Biochemist: The target is a thioesterase from Alcaligenaceae: MDRPVAMQAFNNAIETEKPDFETFFLARFLDLRFAYPENTCVVTFELKDFMFNPQGSLHGGIIATALDISMGHLLKHVQGPGTTLEMKTQYVKAARQGTVTCKGEFTRRGRTVSFLKSTMVDDQDQVIAFATATWMQLKSAS

The starting minibinder is: MSRFERAFEKFVDDDDDDEQAKLDILERMVDHARNSSEVALVMRMLNIFAENNGIEDSPEFQKLMRKAQRKFRRLLAREADDDHHH

The predicted pose of the binder on its target:
Amino acid sequence: MDRPVAMQAFNNAIETEKPDFETFFLARFLDLRFAYPENTCVVTFELKDFMFNPQGSLHGGIIATALDISMGHLLKHVQGPGTTLEMKTQYVKAARQGTVTCKGEFTRRGRTVSFLKSTMVDDQDQVIAFATATWMQLKSAS
Amino acid sequence: MSRFERAFEKFVDDDDDDEQAKLDILERMVDHARNSSEVALVMRMLNIFAENNGIEDSPEFQKLMRKAQRKFRRLLAREADDDHHH
């Protein structure tokens, strides 16, 4: 692991995080970039070696995290915060370098429960992974 | 479509803000759940519903969650026995 790169990512995250969508610590640590074109949420980040499993590819847990974040941020953007009821992830291809992009989309919008999907692709537009999920609205703000 | 699925669909699109009506739907989902995955889904929904409505400590919610937990354990045990036949 490149310790200076990891330490820089941590320090940038701790110095800039706010407890809110897009800005929470994990989003800042992974340096996630967000966009919301036409009823989607696009999450983009550059791979760093501290994100890797012991075999040297993007960790399956981080893949699932980015897919989940793209769906949760889409839901929040359109109709307010929700939380995951269940999520299924299908892994397709290892990712070892470059930039990856998740695109969150609704498959069905409900007032209380919504169904979403997200696809992660690499910078050559090859599918890395895909998720489907069910989300429930949160009604009370803290 | 199973009775579980019909109850879930009713919860998905329900416009009624009546807390008790929604709890009744969730209890029907527990009652009609056929496997551990269906019970786990309802347990997740119950926890979120309880937080949304501030009823985590209510005896009614706690009783329903205990019912769901007992059913979950029964179904997991049955499914583990079925897997030993493979």

Structural biologist: Every structure and binding outcome here is predicted, and none is measured.

Biochemist: Take V12A+I48V. The binder's Val12, in helix 1, rests on target Val113 and Phe115, and its Ile48, in helix 3, on Thr83 and Met136. What is the expected outcome?

Structural biologist: Binding likely improves, making this the parent sequence. Ala12 keeps Val113, and Val48 keeps both partners. Smaller side chains may let the helices settle better, though either mutation could be responsible.

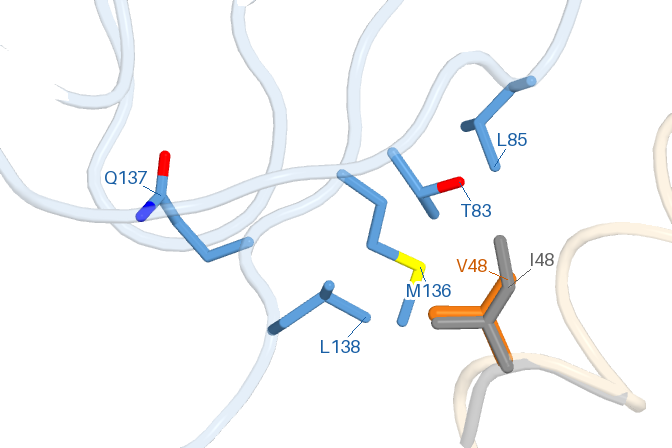
I48V near target Thr83 and Met136, with the old side chain gray, the new one orange and target residues blue. In every panel, a dashed line is a polar contact in that particular model; only those that persist from model to model count as bonds in the text.

Biochemist: In helix 3, Met45 touches target Leu85, and Phe49 touches Met136. Is binding gained or reduced with M45F+F49Y?

Structural biologist: Sharply reduced, in the prediction. Phe45 adds Val113 and Met136, and Tyr49 keeps Met136, so the contacts don't explain the loss.

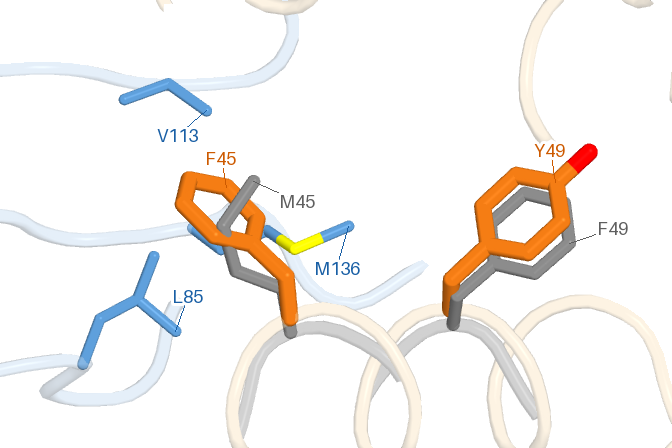
M45F+F49Y beside target Leu85, Val113 and Met136.

Biochemist: Phe8 lies against target Val113 and Phe115, and Phe11 against Thr112, Val113 and Met136. With Met45 changed too, how does F8L+F11Y+M45L compare?

Structural biologist: It is predicted to bind far worse. Leu8 loses Val113, Tyr11 hydrogen-bonds to Thr112 through a backbone contact, and Leu45 adds Met136. Tyrosine's hydroxyl might suit this greasy patch poorly, but no mutation is isolated.

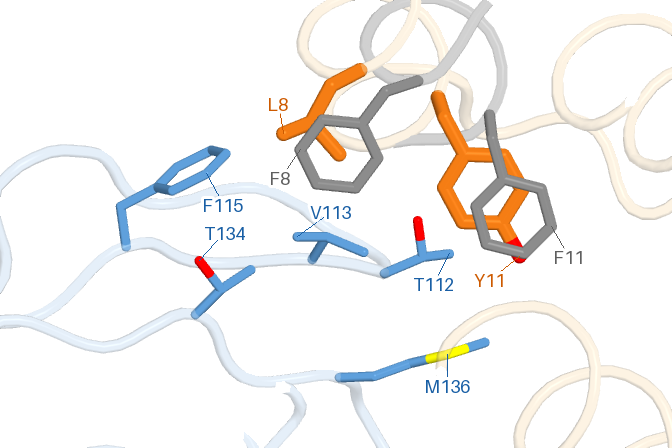
F11Y and F8L near target Thr112, Val113, Phe115 and Met136.

Biochemist: Next is A12T+D16E+V48H. Ala12 meets target Val113, the loop's Asp16 grazes Arg111, and Val48 meets Thr83 and Met136. What is expected?

Structural biologist: Binding is likely much impaired, with no reliable docking. A polar histidine ring may fit badly against Met136.

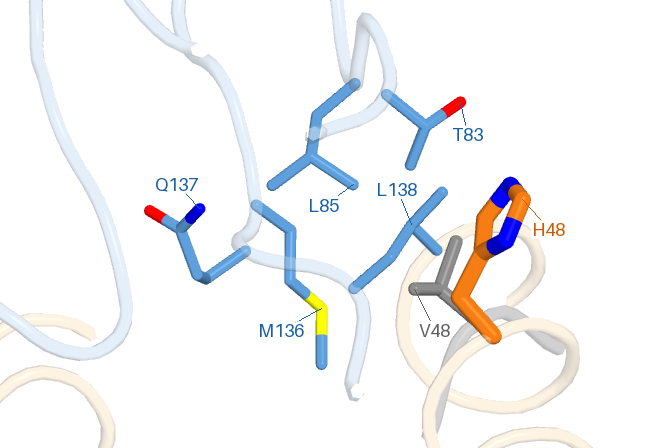
V48H near target Thr83, Leu85 and Met136.

Biochemist: Glu9 forms a salt bridge with target Arg108. Does E9L+D16G+M45I, which also replaces Asp16 by Arg111 and Met45 on Leu85, gain or lose binding?

Structural biologist: The prediction is a gain, and this becomes the parent sequence. Leu9 lies along Arg108 and Phe115, Ile45 spans Leu85 and Met136, and Gly16 has no lasting contact. Binder Phe8 reaches Thr134, while Ala12 forms backbone hydrogen bonds with Arg111 and Thr112. Nonpolar packing and backbone pairing plausibly outweigh the lost salt bridge.

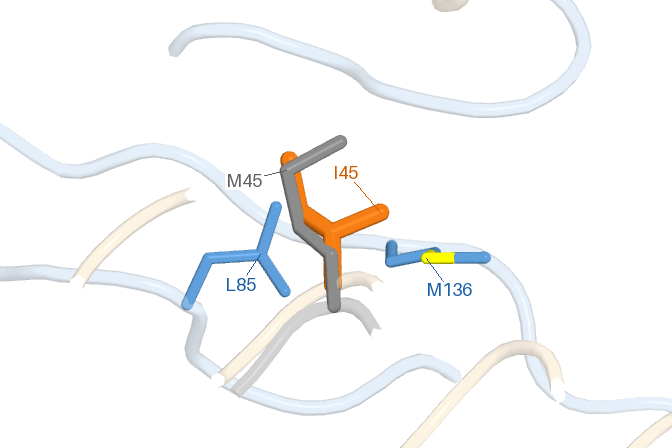
M45I beside target Leu85 and Met136.

Biochemist: Asp13 also pairs with target Arg108, and Ile45 covers Leu85 and Met136. How does D13N+I45R compare?

Structural biologist: Predicted binding is far worse, and the placement is uncertain. Losing a salt bridge and pushing charge into a hydrophobic patch could both hurt.

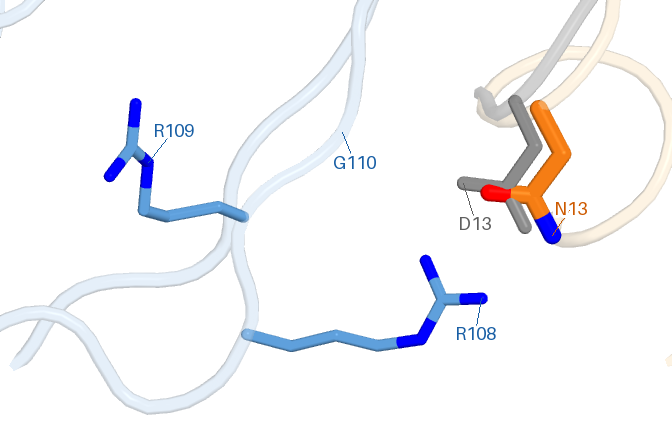
D13N, laid onto the parent's pose, near target Arg108.

Biochemist: The loop's Asp14 has a backbone hydrogen bond with target Thr112. Asn52, in helix 3, bonds to the backbone of Gln137 and Lys139 and touches Leu138. Your expectation for D14S+N52E?

Structural biologist: Likely comparable, so the parent stays. Ser14 adds a hydrogen bond to Thr112, while Glu52 keeps Leu138 and Lys139 but loses Gln137. These changes may offset each other.

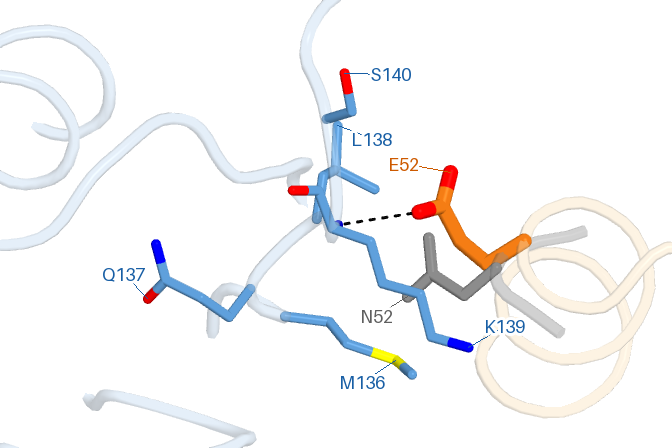
N52E beside target Gln137, Leu138 and Lys139.

Biochemist: Is binding gained or reduced with F11L+D14E+I45R? Phe11 and Ile45 share target Met136, and Asp14 holds Thr112.

Structural biologist: Greatly reduced, by prediction, with no dependable pose. Arg45 is again a suspect, though losing the Phe11 ring may contribute.

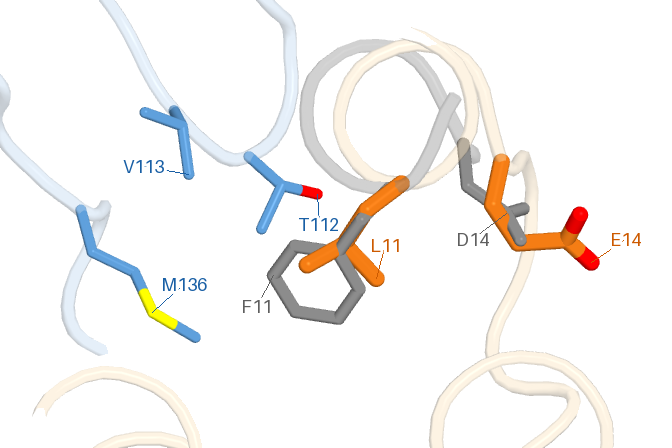
F11L and D14E, laid onto the parent's pose, near target Thr112, Val113 and Met136.

Biochemist: F8S+D13Q+N52Y alters the contacts with target Phe115, Arg108 and the Gln137 to Lys139 stretch, respectively. How does it compare?

Structural biologist: It is expected to bind far worse and finds no convincing position. Giving up a hydrophobic ring, a charge pair and a hydrogen-bonding amide together is probably too much.

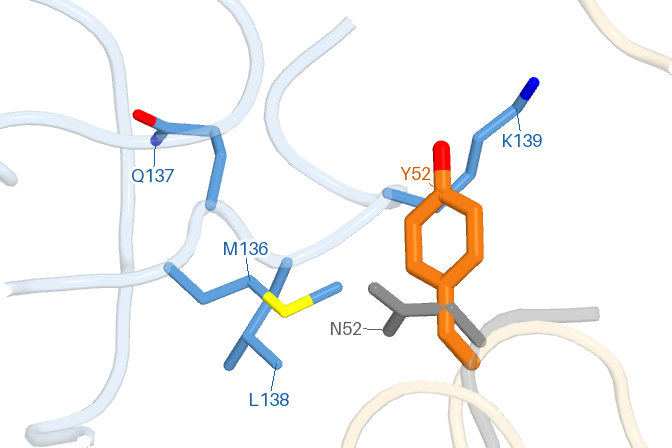
N52Y near target Gln137, Leu138 and Lys139.

Biochemist: Lys22, in helix 2, has no stable target contact, and Phe49 leans on Met136. What is expected of K22Q+F49A?

Structural biologist: Likely improved binding, and it becomes the parent sequence. Gln22 only brushes Thr112, and Ala49 only brushes Met136. Contacts explain little here, but removing positive charge near a basic surface, or relieving crowding, might help.

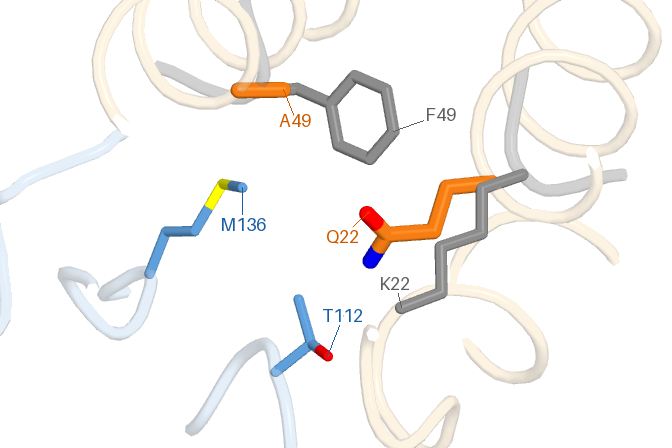
F49A and K22Q near target Met136 and Thr112.

Biochemist: F11T+E19R replaces the ring on target Thr112, Val113 and Met136, plus a helix 2 glutamate with no steady partner. Gained or reduced?

Structural biologist: Heavily reduced in the model, without reliable docking. Threonine probably cannot fill the ring's space, and the added positive charge may also matter.

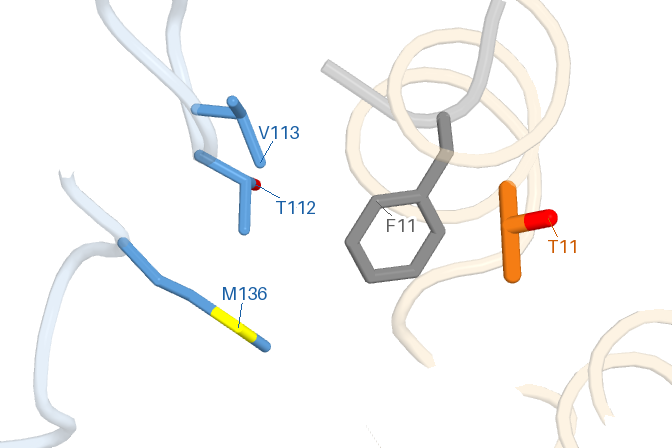
F11T near target Thr112, Val113 and Met136.

Biochemist: Phe11, Ile45 and Val48 all converge on target Met136. How does F11H+I45M+V48L compare?

Structural biologist: Predicted binding is far worse, with no settled pose. Methionine at 45 docked in earlier designs, so suspicion leans toward the more polar His11 or larger Leu48.

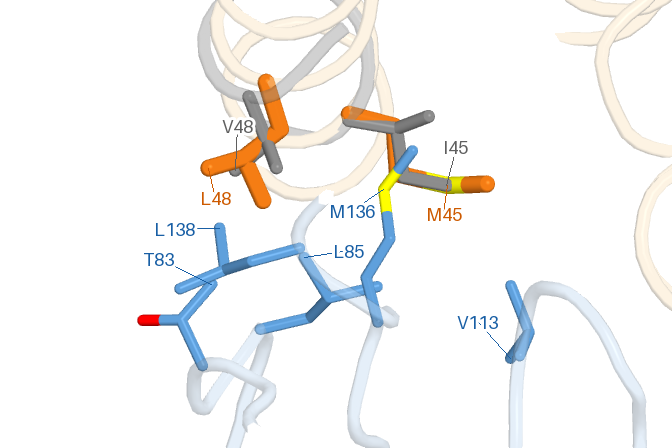
V48L and I45M near target Thr83, Leu85 and Met136.

Biochemist: Leu41, in helix 3, touches target Leu85 and Glu86. What do you expect from L41Y+I45Y+N52V, which also replaces Ile45 on Leu85 and Asn52 beside Lys139?

Structural biologist: Likely much impaired. Tyr41 gains Thr134 and a hydrogen bond to Glu86, but Tyr45 loses Leu85, Val52 cannot make the amide's hydrogen bonds, and binder Phe11 leaves Met136. The bulky rings may disturb the fit.

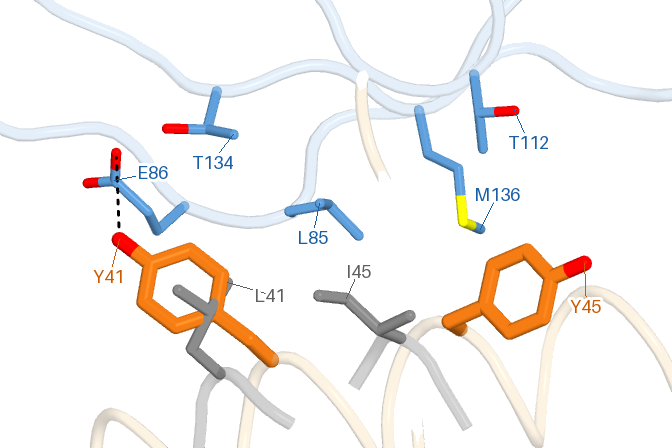
L41Y and I45Y near target Leu85, Glu86, Thr134 and Met136.

Biochemist: Gln22 skims target Thr112, and Leu41 sits on Leu85 and Glu86. Gain or loss with Q22R+L41E?

Structural biologist: A large predicted loss, with no trustworthy placement. Glu41 would face the like-charged Glu86, and Arg22 restores positive charge near a basic surface. Either could be costly.

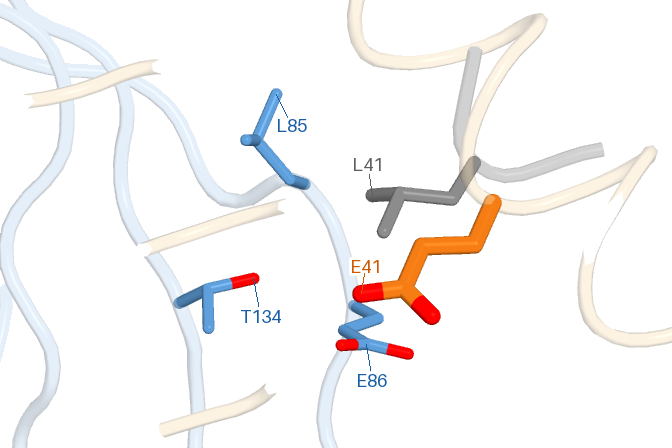
L41E, laid onto the parent's pose, near target Leu85 and Glu86.

Biochemist: Phe8 covers target Val113, Phe115 and Thr134, while Asp81, in helix 4, has no regular contact. How does F8L+D81A compare?

Structural biologist: It is predicted to bind comparably, and the parent stays. Leu8 keeps only Phe115, which apparently suffices, and Ala81 remains uninvolved. That hints that the earlier F8L variant suffered from its other mutations, although its parent differed.

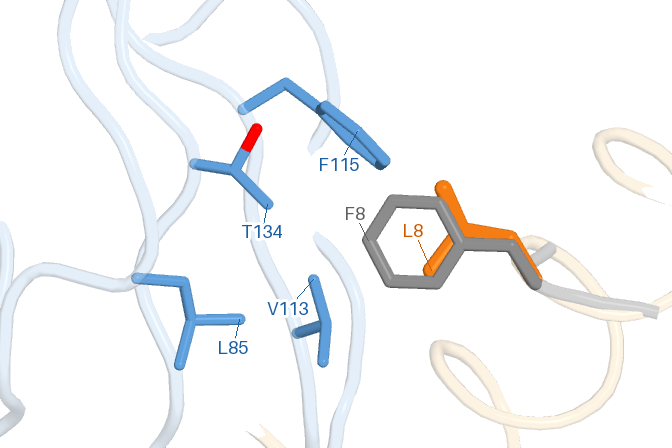
F8L near target Val113, Phe115 and Thr134.

Biochemist: Asn53, in helix 3, hydrogen-bonds to target Lys139, and Arg78, in helix 4, has no steady partner. What is expected for N53D+R78E?

Structural biologist: Likely comparable, so it isn't carried forward. Asp53 forms a salt bridge with Lys139, but binder Asn52 loses its hydrogen bonds and Phe11 loses Met136, perhaps cancelling any benefit.

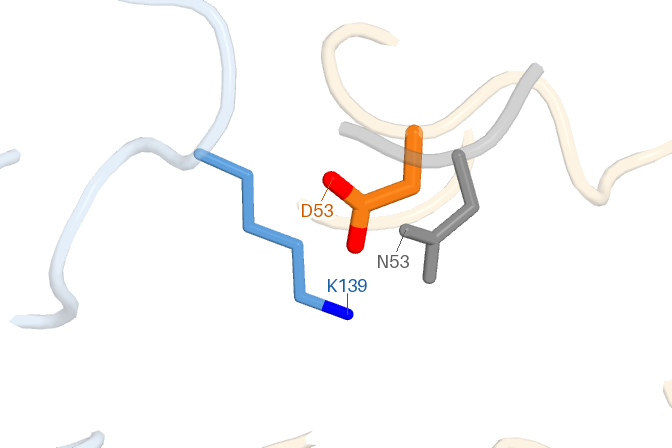
N53D beside target Lys139.

Biochemist: Ala12 pairs its backbone with target Arg111, Thr112 and Val113, and Ile45 rests on Leu85 and Met136. Does A12P+I45K gain or lose?

Structural biologist: It loses heavily in the prediction and has no reliable pose. Proline lacks a backbone NH to donate, and lysine brings charge to the hydrophobic patch, so both are plausible causes.

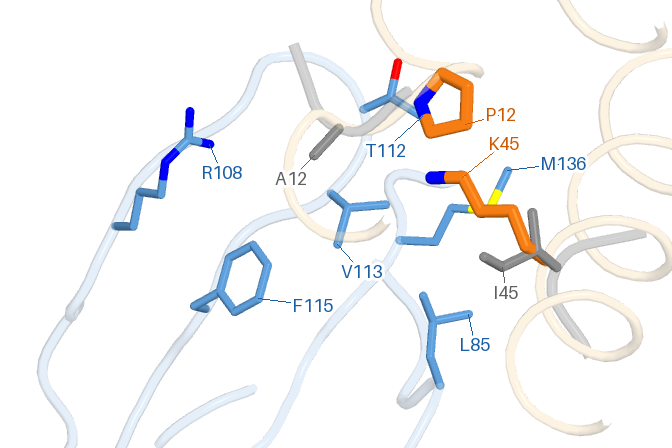
A12P and I45K, laid onto the parent's pose, near target Leu85, Thr112, Val113 and Met136.

Biochemist: How does A12S+N53K compare, changing that backbone-paired alanine and the asparagine on target Lys139?

Structural biologist: Expected binding is about equal, so the parent stays. Ser12 preserves the backbone bonds and the Val113 contact. Lys53 sits near the like-charged Lys139 with little apparent cost, perhaps because both can move away.

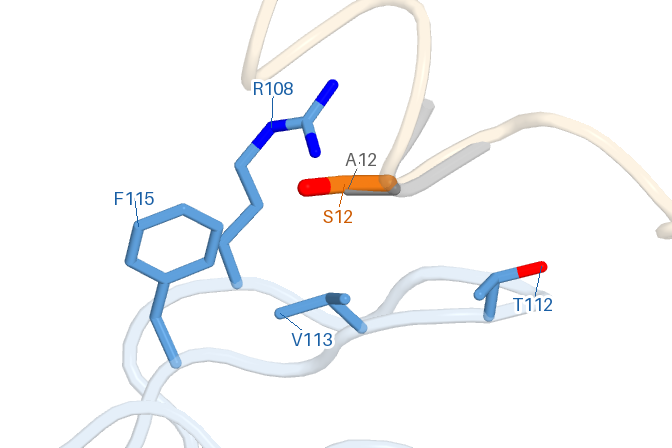
A12S near target Thr112, Val113 and Phe115.

Biochemist: Which design is best overall?

Structural biologist: The one combining V12A+I48V, E9L+D16G+M45I and K22Q+F49A, predicted to bind far better than the start: MSRFERAFLKFADDDGDDEQAQLDILERMVDHARNSSEVALVMRILNVAAENNGIEDSPEFQKLMRKAQRKFRRLLAREADDDHHH

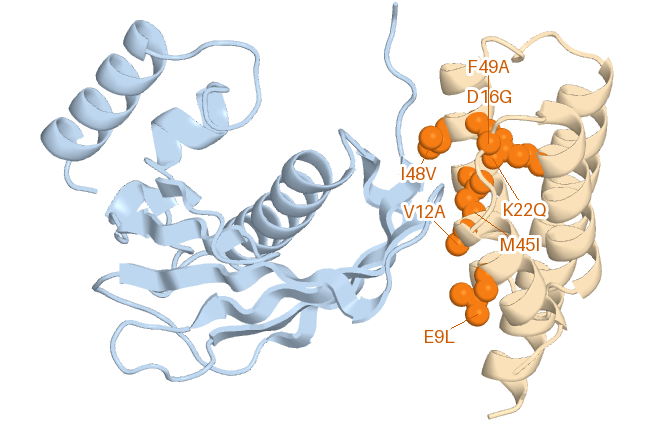
The final complex, with the target pale blue, the binder pale orange and side chains differing from the start as orange spheres.

Biochemist: What does this target want from a binder?

Structural biologist: The predictions favor well-fitted nonpolar side chains over its strand residues Leu85, Val113, Phe115 and Met136. Binder helix 1 supplies phenylalanine or leucine at 8, Leu9, Phe11, and a small alanine or serine at 12 whose backbone pairs with the target. Helix 3 supplies Leu41, Ile45 and Val48, with just alanine at 49.

Around that core, the binder's Asp13 pairs with Arg108, its Arg44 hydrogen-bonds to Thr83 and Thr84, and its Asn52 to the backbone of Gln137 and Lys139. Positions 14 and 53 look more forgiving.

The predictions argue against replacing Phe11, charge or aromatic bulk at 41 and 45, and proline at 12. Mutations always came in groups, so each individual preference remains an inference.